The site on holo-[acyl-carrier-protein] synthase from Oceanospirillaceae posed a problem of mixed chemistry. Its strands displayed greasy side chains beside hydroxyls, carboxylates and backbone groups, and covering a polar group costs energy unless something replaces its hydrogen bonds to water. An 88-residue minibinder laid its second and third helices across this surface. All structures and binding effects described here were computed, not measured.

Target sequence: MQPLFDSALDAAVVGVGTDILAVARIEAVLARTGERFARRILTPAELQLWQARGCPANFVAKQFAAKEALAKALGTGIGAGVSFQQMEVLRSAAGAPLVTLSGAAADHLQRLGGRQALISLSDDQGLILAFAVLSR

Starting binder, the first running best: SLKEEFDREFKEVTPEEKELLNKKIKKLSPEFRRLVQRVFNKLLKKFIEILRPIVGNNINNREELREIAKEIVELTAKQAIKLEKQIQ

This is the structural model for those sequences.
Amino acid sequence: MQPLFDSALDAAVVGVGTDILAVARIEAVLARTGERFARRILTPAELQLWQARGCPANFVAKQFAAKEALAKALGTGIGAGVSFQQMEVLRSAAGAPLVTLSGAAADHLQRLGGRQALISLSDDQGLILAFAVLSR
Amino acid sequence: SLKEEFDREFKEVTPEEKELLNKKIKKLSPEFRRLVQRVFNKLLKKFIEILRPIVGNNINNREELREIAKEIVELTAKQAIKLEKQIQ
Repeated sequence: MQPLFDSALDAAVVGVGTDILAVARIEAVLARTGERFARRILTPAELQLWQARGCPANFVAKQFAAKEALAKALGTGIGAGVSFQQMEVLRSAAGAPLVTLSGAAADHLQRLGGRQALISLSDDQGLILAFAVLSR
Repeated sequence: SLKEEFDREFKEVTPEEKELLNKKIKKLSPEFRRLVQRVFNKLLKKFIEILRPIVGNNINNREELREIAKEIVELTAKQAIKLEKQIQ
């Protein structure tokens, strides 16, 4: 029987990641670059939600932190073929975060033996913390 | 029931993770440390609820949960320290 840390078998979780950031960082980038930064971070569906809500900086900050945490959980970070556009964080009908991976991000999830990615976020006074878990 | 045993295990683990975080971020300025503690504590509760159906109730999965929580504490502390340096 293989140990729990063996990626092939009994571990329910195959990756974890975190990210912490200040919303002020995202505010500064948006002030300098306008919507170009948001378009790099947000998928088309996320961009539509962002625009419908009046383009709040903290929306972009939450998505950025979530996707950084997901990329860390994949073991890649953003780069090496993994991009923000390959990760979509929306809400399910029940209101929970709904993560969809595509392209290289999805390939890395499958390589790890994972079937789903889950995200949790909290924020207070302009600080955002994101946890990501990849599960079988 | 297994559910009741699982819920007791989670309560016992949560105080240990909070204390581990406090130790690792002791050098942060007091105001920033308190903010990191608040955000982490809120998120840890949510995260455990997400992990419960994934990890399940058997003994091996409970140890997996503890190891995941410890890893999350370490990553959070490292990134909080890095972030404070960037702000200053």

## Step 1: Positions 32, 39 and 64

The binder mutations F to Y at position 32, V to Y at 39 and E to F at 64 were predicted to be strongly affinity-reducing. The variant could not be placed reliably. V39 had fitted against target S122, D124 and L129, where tyrosine may have been too bulky, though no mutation was tested alone.

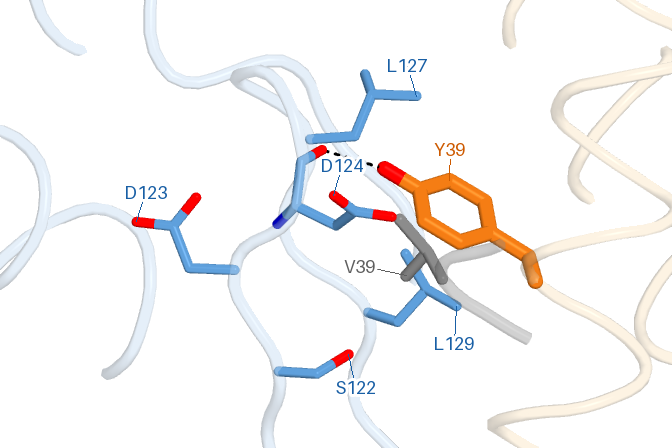
V to Y at position 39 (old side chain gray, new orange), with target S122, D124 and L129 in blue. In every panel, a dashed line is a polar contact in that particular model; the text counts only contacts that most of the models share.

## Step 2: Positions 43, 47 and 64

A variant with L to I at position 43, F to V at 47 and E to Q at 64 was compared with the running best, and its predicted binding was worse. These positions lost target A130, V133, and A11 and A12, respectively, suggesting thinner packing along both helices.

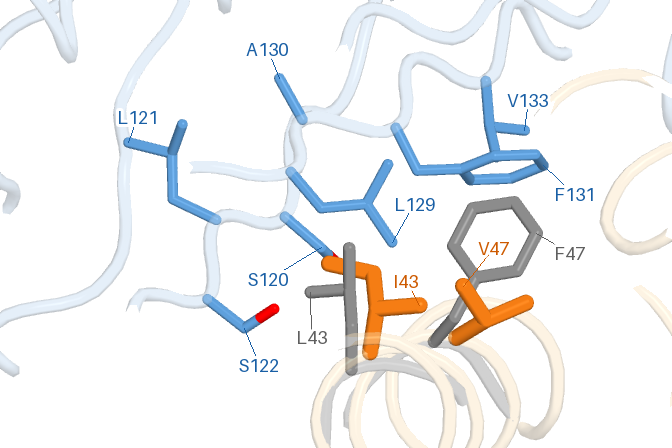
L to I at position 43 and F to V at 47, with target A130, F131 and V133.

## Step 3: Positions 39, 51 and 67

Carrying V to Q at position 39, L to M at 51 and E to D at 67, the modelled complex appeared far less stable than the running best. Binder Q39 hydrogen-bonded to target S122 and L127, but binder R38 and K42 lost polar links to target Q125 and D124, perhaps outweighing the gain.

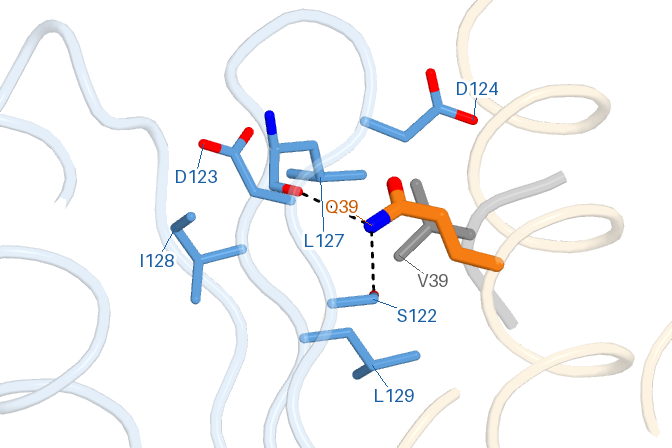
V to Q at position 39, with target S122, D124 and L127.

## Step 4: Positions 38, 46 and 80

Changing R to Y at position 38, K to S at 46 and A to V at 80 sharply decreased predicted affinity and left the binding geometry uncertain. Binder R38 had paired with target D124, and K46 with the backbone of target L121, so useful polar anchors may have been removed.

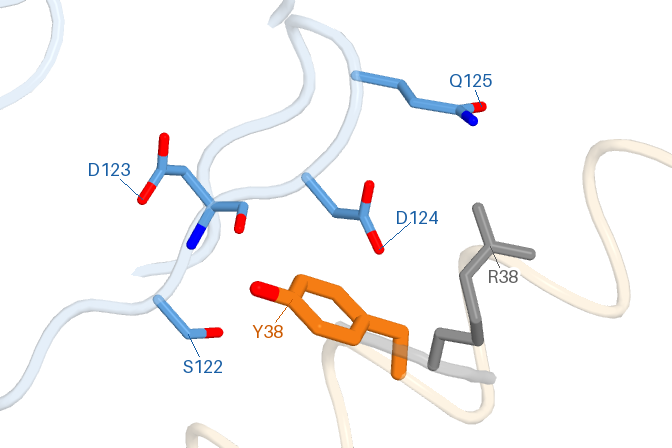
R to Y at position 38, overlaid on the earlier pose, with target D124 and Q125.

## Step 5: Positions 43, 54 and 64

Together, L to M at position 43, I to Q at 54 and E to D at 64 were computed to be strongly affinity-reducing. The binder shifted. Q54 gave up packing against target A12, L118 and S135, and the shorter D64 lost the hydrogen bonds to the backbone of target A12 and V13.

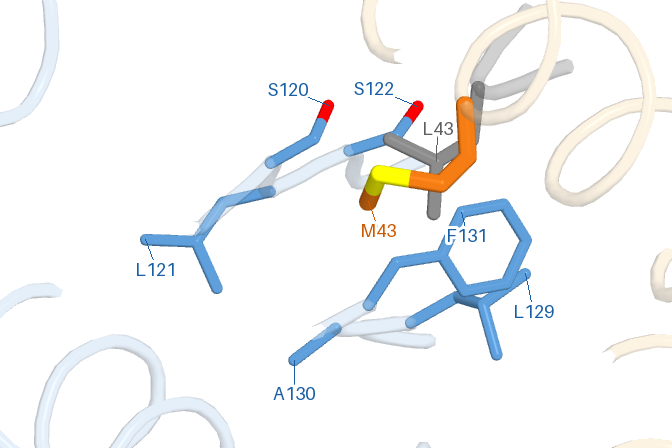
L to M at position 43, with target S120, S122 and F131.

## Step 6: Position 38

With R to A at position 38, predicted binding was judged far worse. Alanine could supply neither arginine's salt bridge to target D124 nor its hydrogen bond to target Q125. No dependable arrangement emerged, suggesting that this version of the binder relied on the longer, polar side chain.

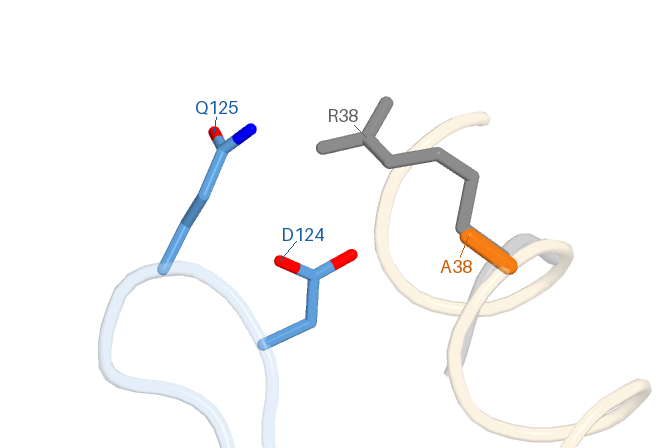
R to A at position 38, with target D124 and Q125.

## Step 7: Position 43

Carrying L to E at position 43, the modelled complex appeared more stable and became the running best. Glutamate kept most of leucine's packing while hydrogen-bonding to target S120 and S122 and the backbone of L121 and S122. Satisfying these polar groups probably outweighed the losses, which included binder K42's salt bridge to target D124.

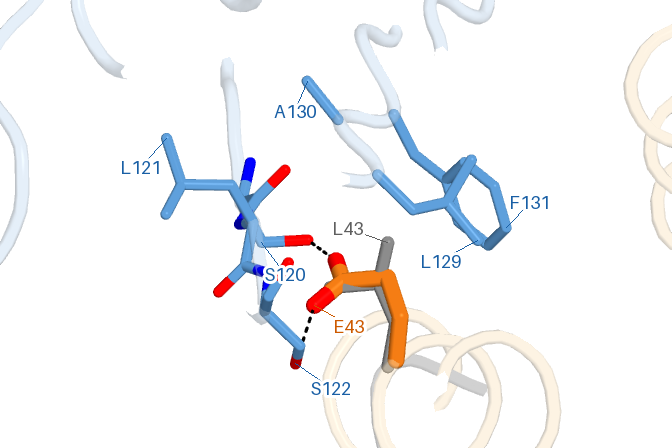
L to E at position 43, with target S120, L121 and S122.

## Step 8: Position 67

The change from E to I at position 67 left predicted affinity essentially unaltered and was set aside. Glutamate had lacked a lasting partner, whereas isoleucine rested against target F5. That hydrophobic contact with a loop was apparently insufficient alone.

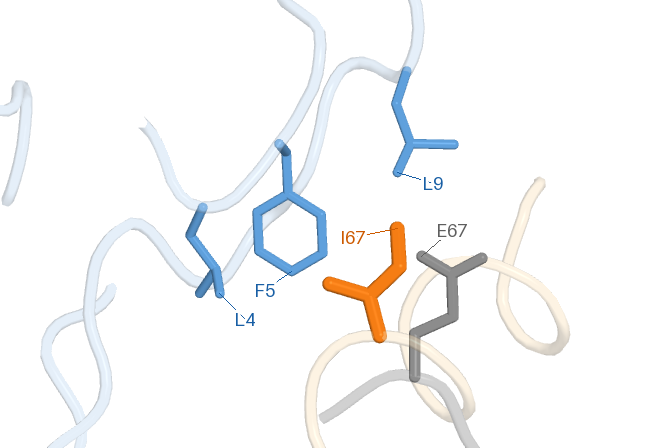
E to I at position 67, with target L4, F5 and L9.

## Step 9: Position 71

The prediction for E to F at position 71 was strongly affinity-reducing. Glutamate had lain against target V16, which the ring only grazed, and binder V39 and K42 lost packing with target S122. A greasier side chain did not ensure a closer fit.

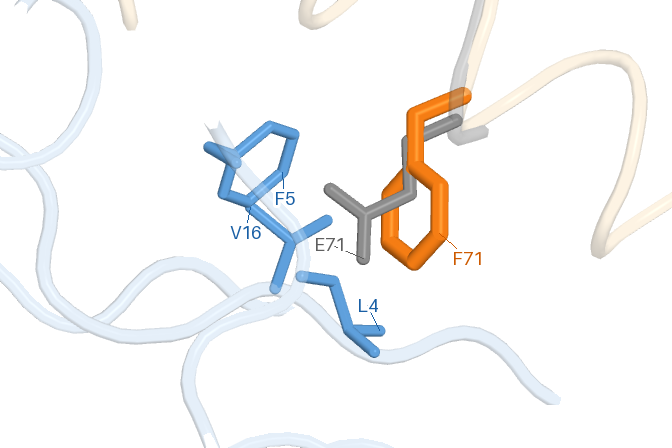
E to F at position 71, with target L4, F5 and V16.

## Step 10: Positions 36, 38 and 76

The variant with V to Y at position 36, R to E at 38 and T to S at 76 was judged roughly equivalent in predicted binding and was not kept. Binder Y36 covered target I20, L127 and L129, possibly offsetting repulsion between binder E38 and target D124. Arginine was thus replaceable in this setting.

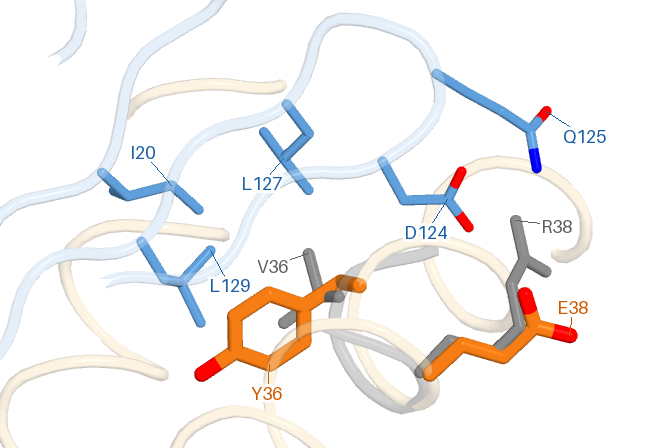
V to Y at position 36 and R to E at 38, with target I20, D124 and L127.

## Step 11: Positions 35, 67 and 75

With L to K at position 35, E to I at 67 and L to R at 75, the computed complex appeared more stable, and all three joined the running best. Binder R75 retained packing against target T18 and added a hydrogen bond to the V16 backbone. K35 traded target D124 and L127 for Q125, and I67 met target F5. Since I67 alone had been neutral, the gain probably needed at least one of the others.

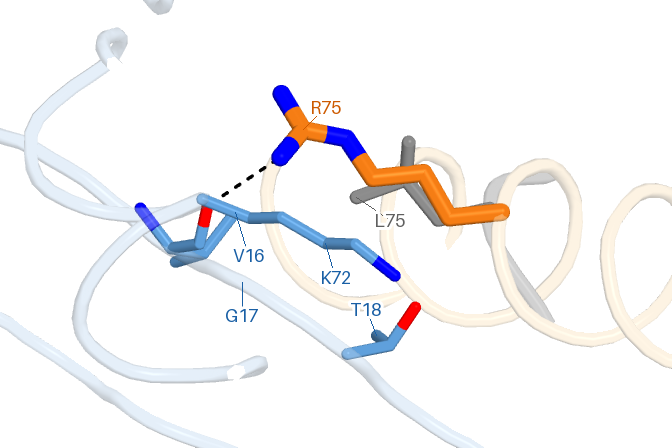
L to R at position 75, with target V16, G17 and T18.

## Step 12: Position 72

Changing I to F at position 72 greatly decreased predicted affinity. Isoleucine had nestled among target V16, T18 and F131. The ring may have crowded this spot, but the variant's placement was too uncertain to tell.

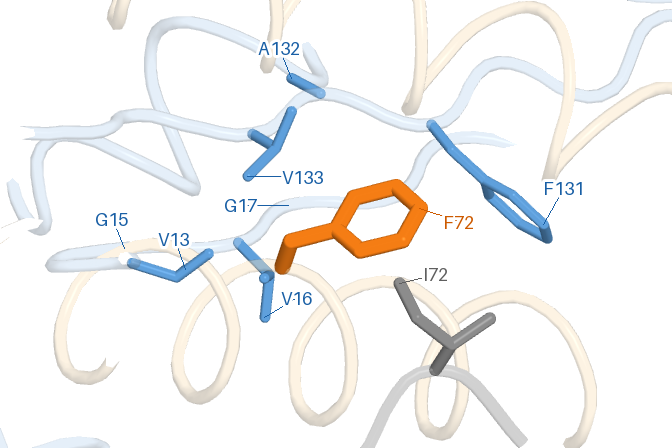
I to F at position 72, overlaid on the earlier pose, with target V16 and F131.

## Step 13: Position 76

The mutation T to R at position 76 was computed to be strongly affinity-reducing, and the binder found no trustworthy position. Threonine had sat against target L129, a hydrophobic neighbour probably ill suited to a long, charged side chain.

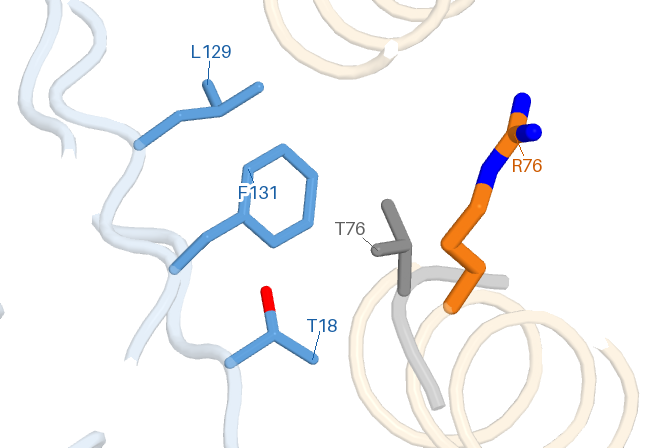
T to R at position 76, with target T18, L129 and F131.

## Step 14: Positions 42, 50 and 76

For K to N at position 42, I to V at 50 and T to M at 76, predicted binding was far worse. Binder M76 reached more of the target, but N42 lost target S122 and the D123 backbone, and V50 lost target S120. Shortening these side chains may have cost more than methionine supplied.

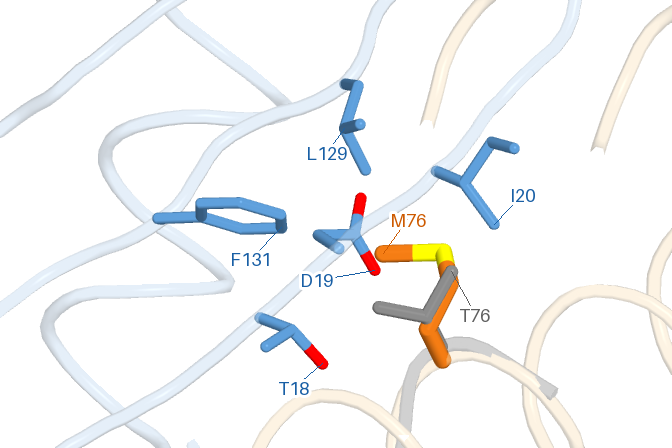
T to M at position 76, with target T18, I20, L129 and F131.

## Step 15: Positions 50, 71 and 87

Carrying I to L at position 50, E to D at 71 and I to L at 87, the modelled complex appeared about as stable as the running best, which stayed. Binder L87 gained packing with target A22, while L50 lost target S120 and D71 withdrew from target L4 and V16. The contacts did not fully explain this tolerance.

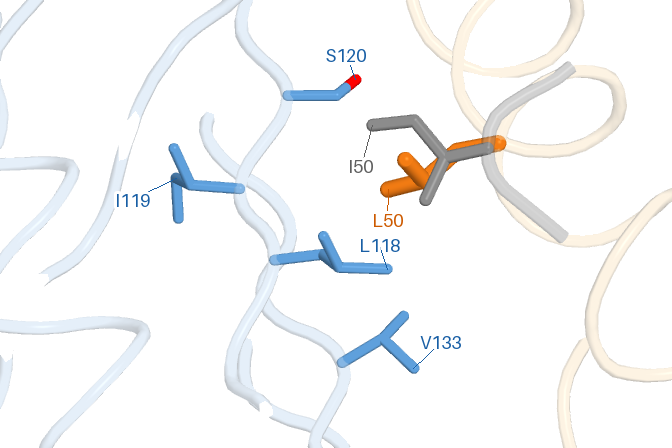
I to L at position 50, with target L118, S120 and V133.

## Step 16: Positions 39, 64 and 72

Changing V to I at position 39, E to A at 64 and I to F at 72 decreased predicted affinity. Binder I39 added target I128, and F72 kept isoleucine's partners. A64, however, lost glutamate's hydrogen bonds to the backbone of target A12 and V13, a plausible cause of the decline.

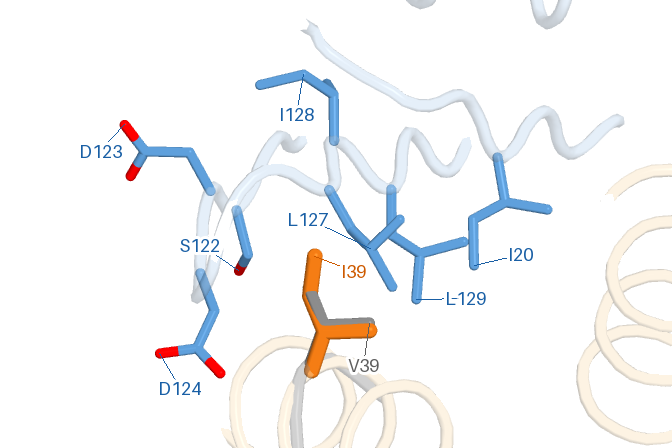
V to I at position 39, with target L127, I128 and L129.

## Step 17: Positions 39, 47 and 72

The combination of V to I at position 39, F to I at 47 and I to F at 72 was predicted to be affinity-enhancing and became the running best. Binder I39 again reached target I128, while F72 now lay against target T18, L129 and F131. I47 kept target F131 but released V133, and binder I50 gained both. Removing one ring beside target F131 may have made room for another, though no variant isolated this effect.

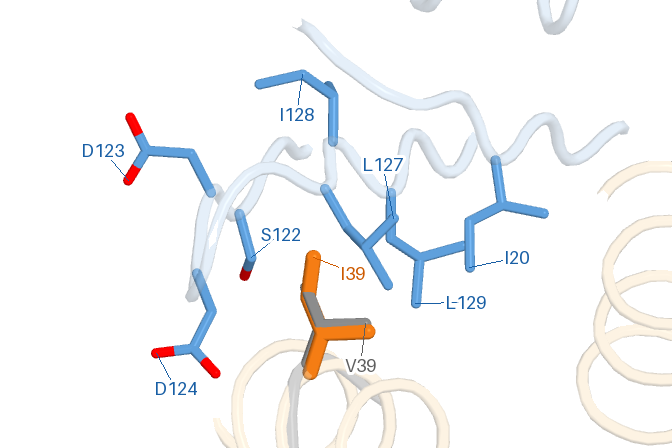
V to I at position 39, with target S122, D124 and I128.

## Step 18: Positions 46, 67 and 83

The variant with K to P at position 46, I to M at 67 and L to V at 83 was judged far worse in predicted binding. Proline, which tends to disrupt helices, lost lysine's hydrogen bond to the target L121 backbone. Binder M67 and V83 also let go of target F5 and L21, so the cause may have been shared.

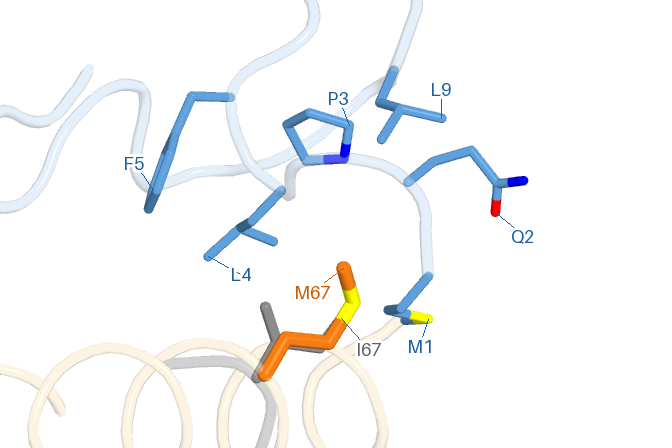
I to M at position 67, with target L4 and F5.

## Step 19: Position 57

With N to R at position 57, the modelled complex appeared about as stable as the running best, and the mutation was dropped. Neither side chain at this binder loop position engaged the target consistently.

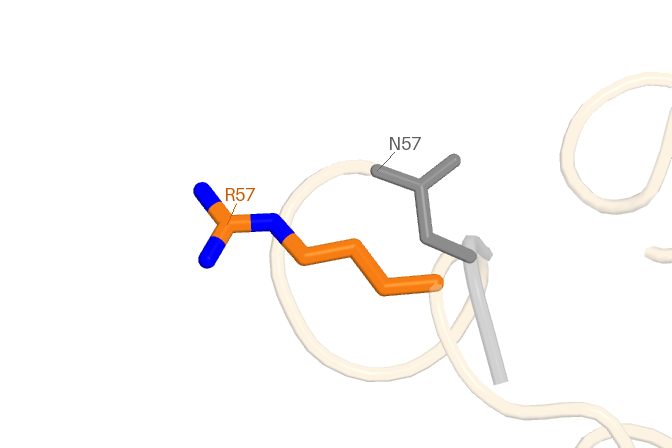
N to R at position 57, with no target residue near enough to draw.

## What the predictions favored

The overall best came from step 17 and was predicted to bind far better than the start, with a confidently modelled interface. Its new residues were K35, I39, E43, I47, I67, F72 and R75.

Final binder: SLKEEFDREFKEVTPEEKELLNKKIKKLSPEFRRKVQRIFNKELKKIIEILRPIVGNNINNREELRIIAKEFVERTAKQAIKLEKQIQ

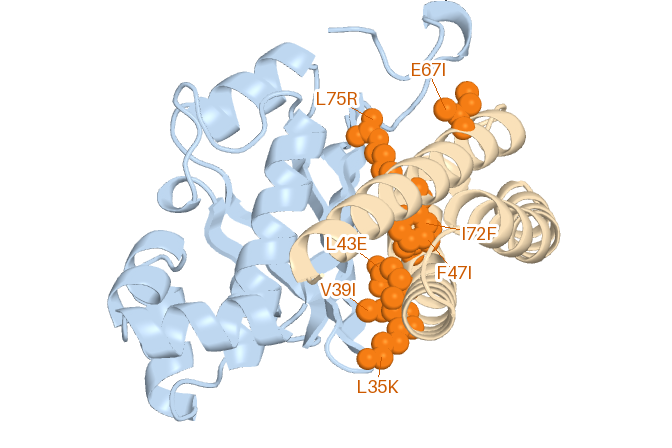
The final complex, with the target pale blue, the binder pale orange and mutated side chains as orange spheres.

The predictions favored long polar side chains where the target offered hydroxyls, charges or backbone. The clearest case was binder E43 against target S120 and S122, the only mutation to help alone. Binder R38 near target D124, and K42, K46, E64 and R75 reaching the target backbone, fitted the same pattern.

Over target L118, L129, F131 and V133, they favored hydrophobic residues sized as a group: isoleucine at binder positions 39, 47, 50 and 54, with phenylalanine at 72 helping only alongside I39 and I47. They disfavored alanine at binder position 38, phenylalanine at 71, arginine at 76 and every tested combination that replaced E64.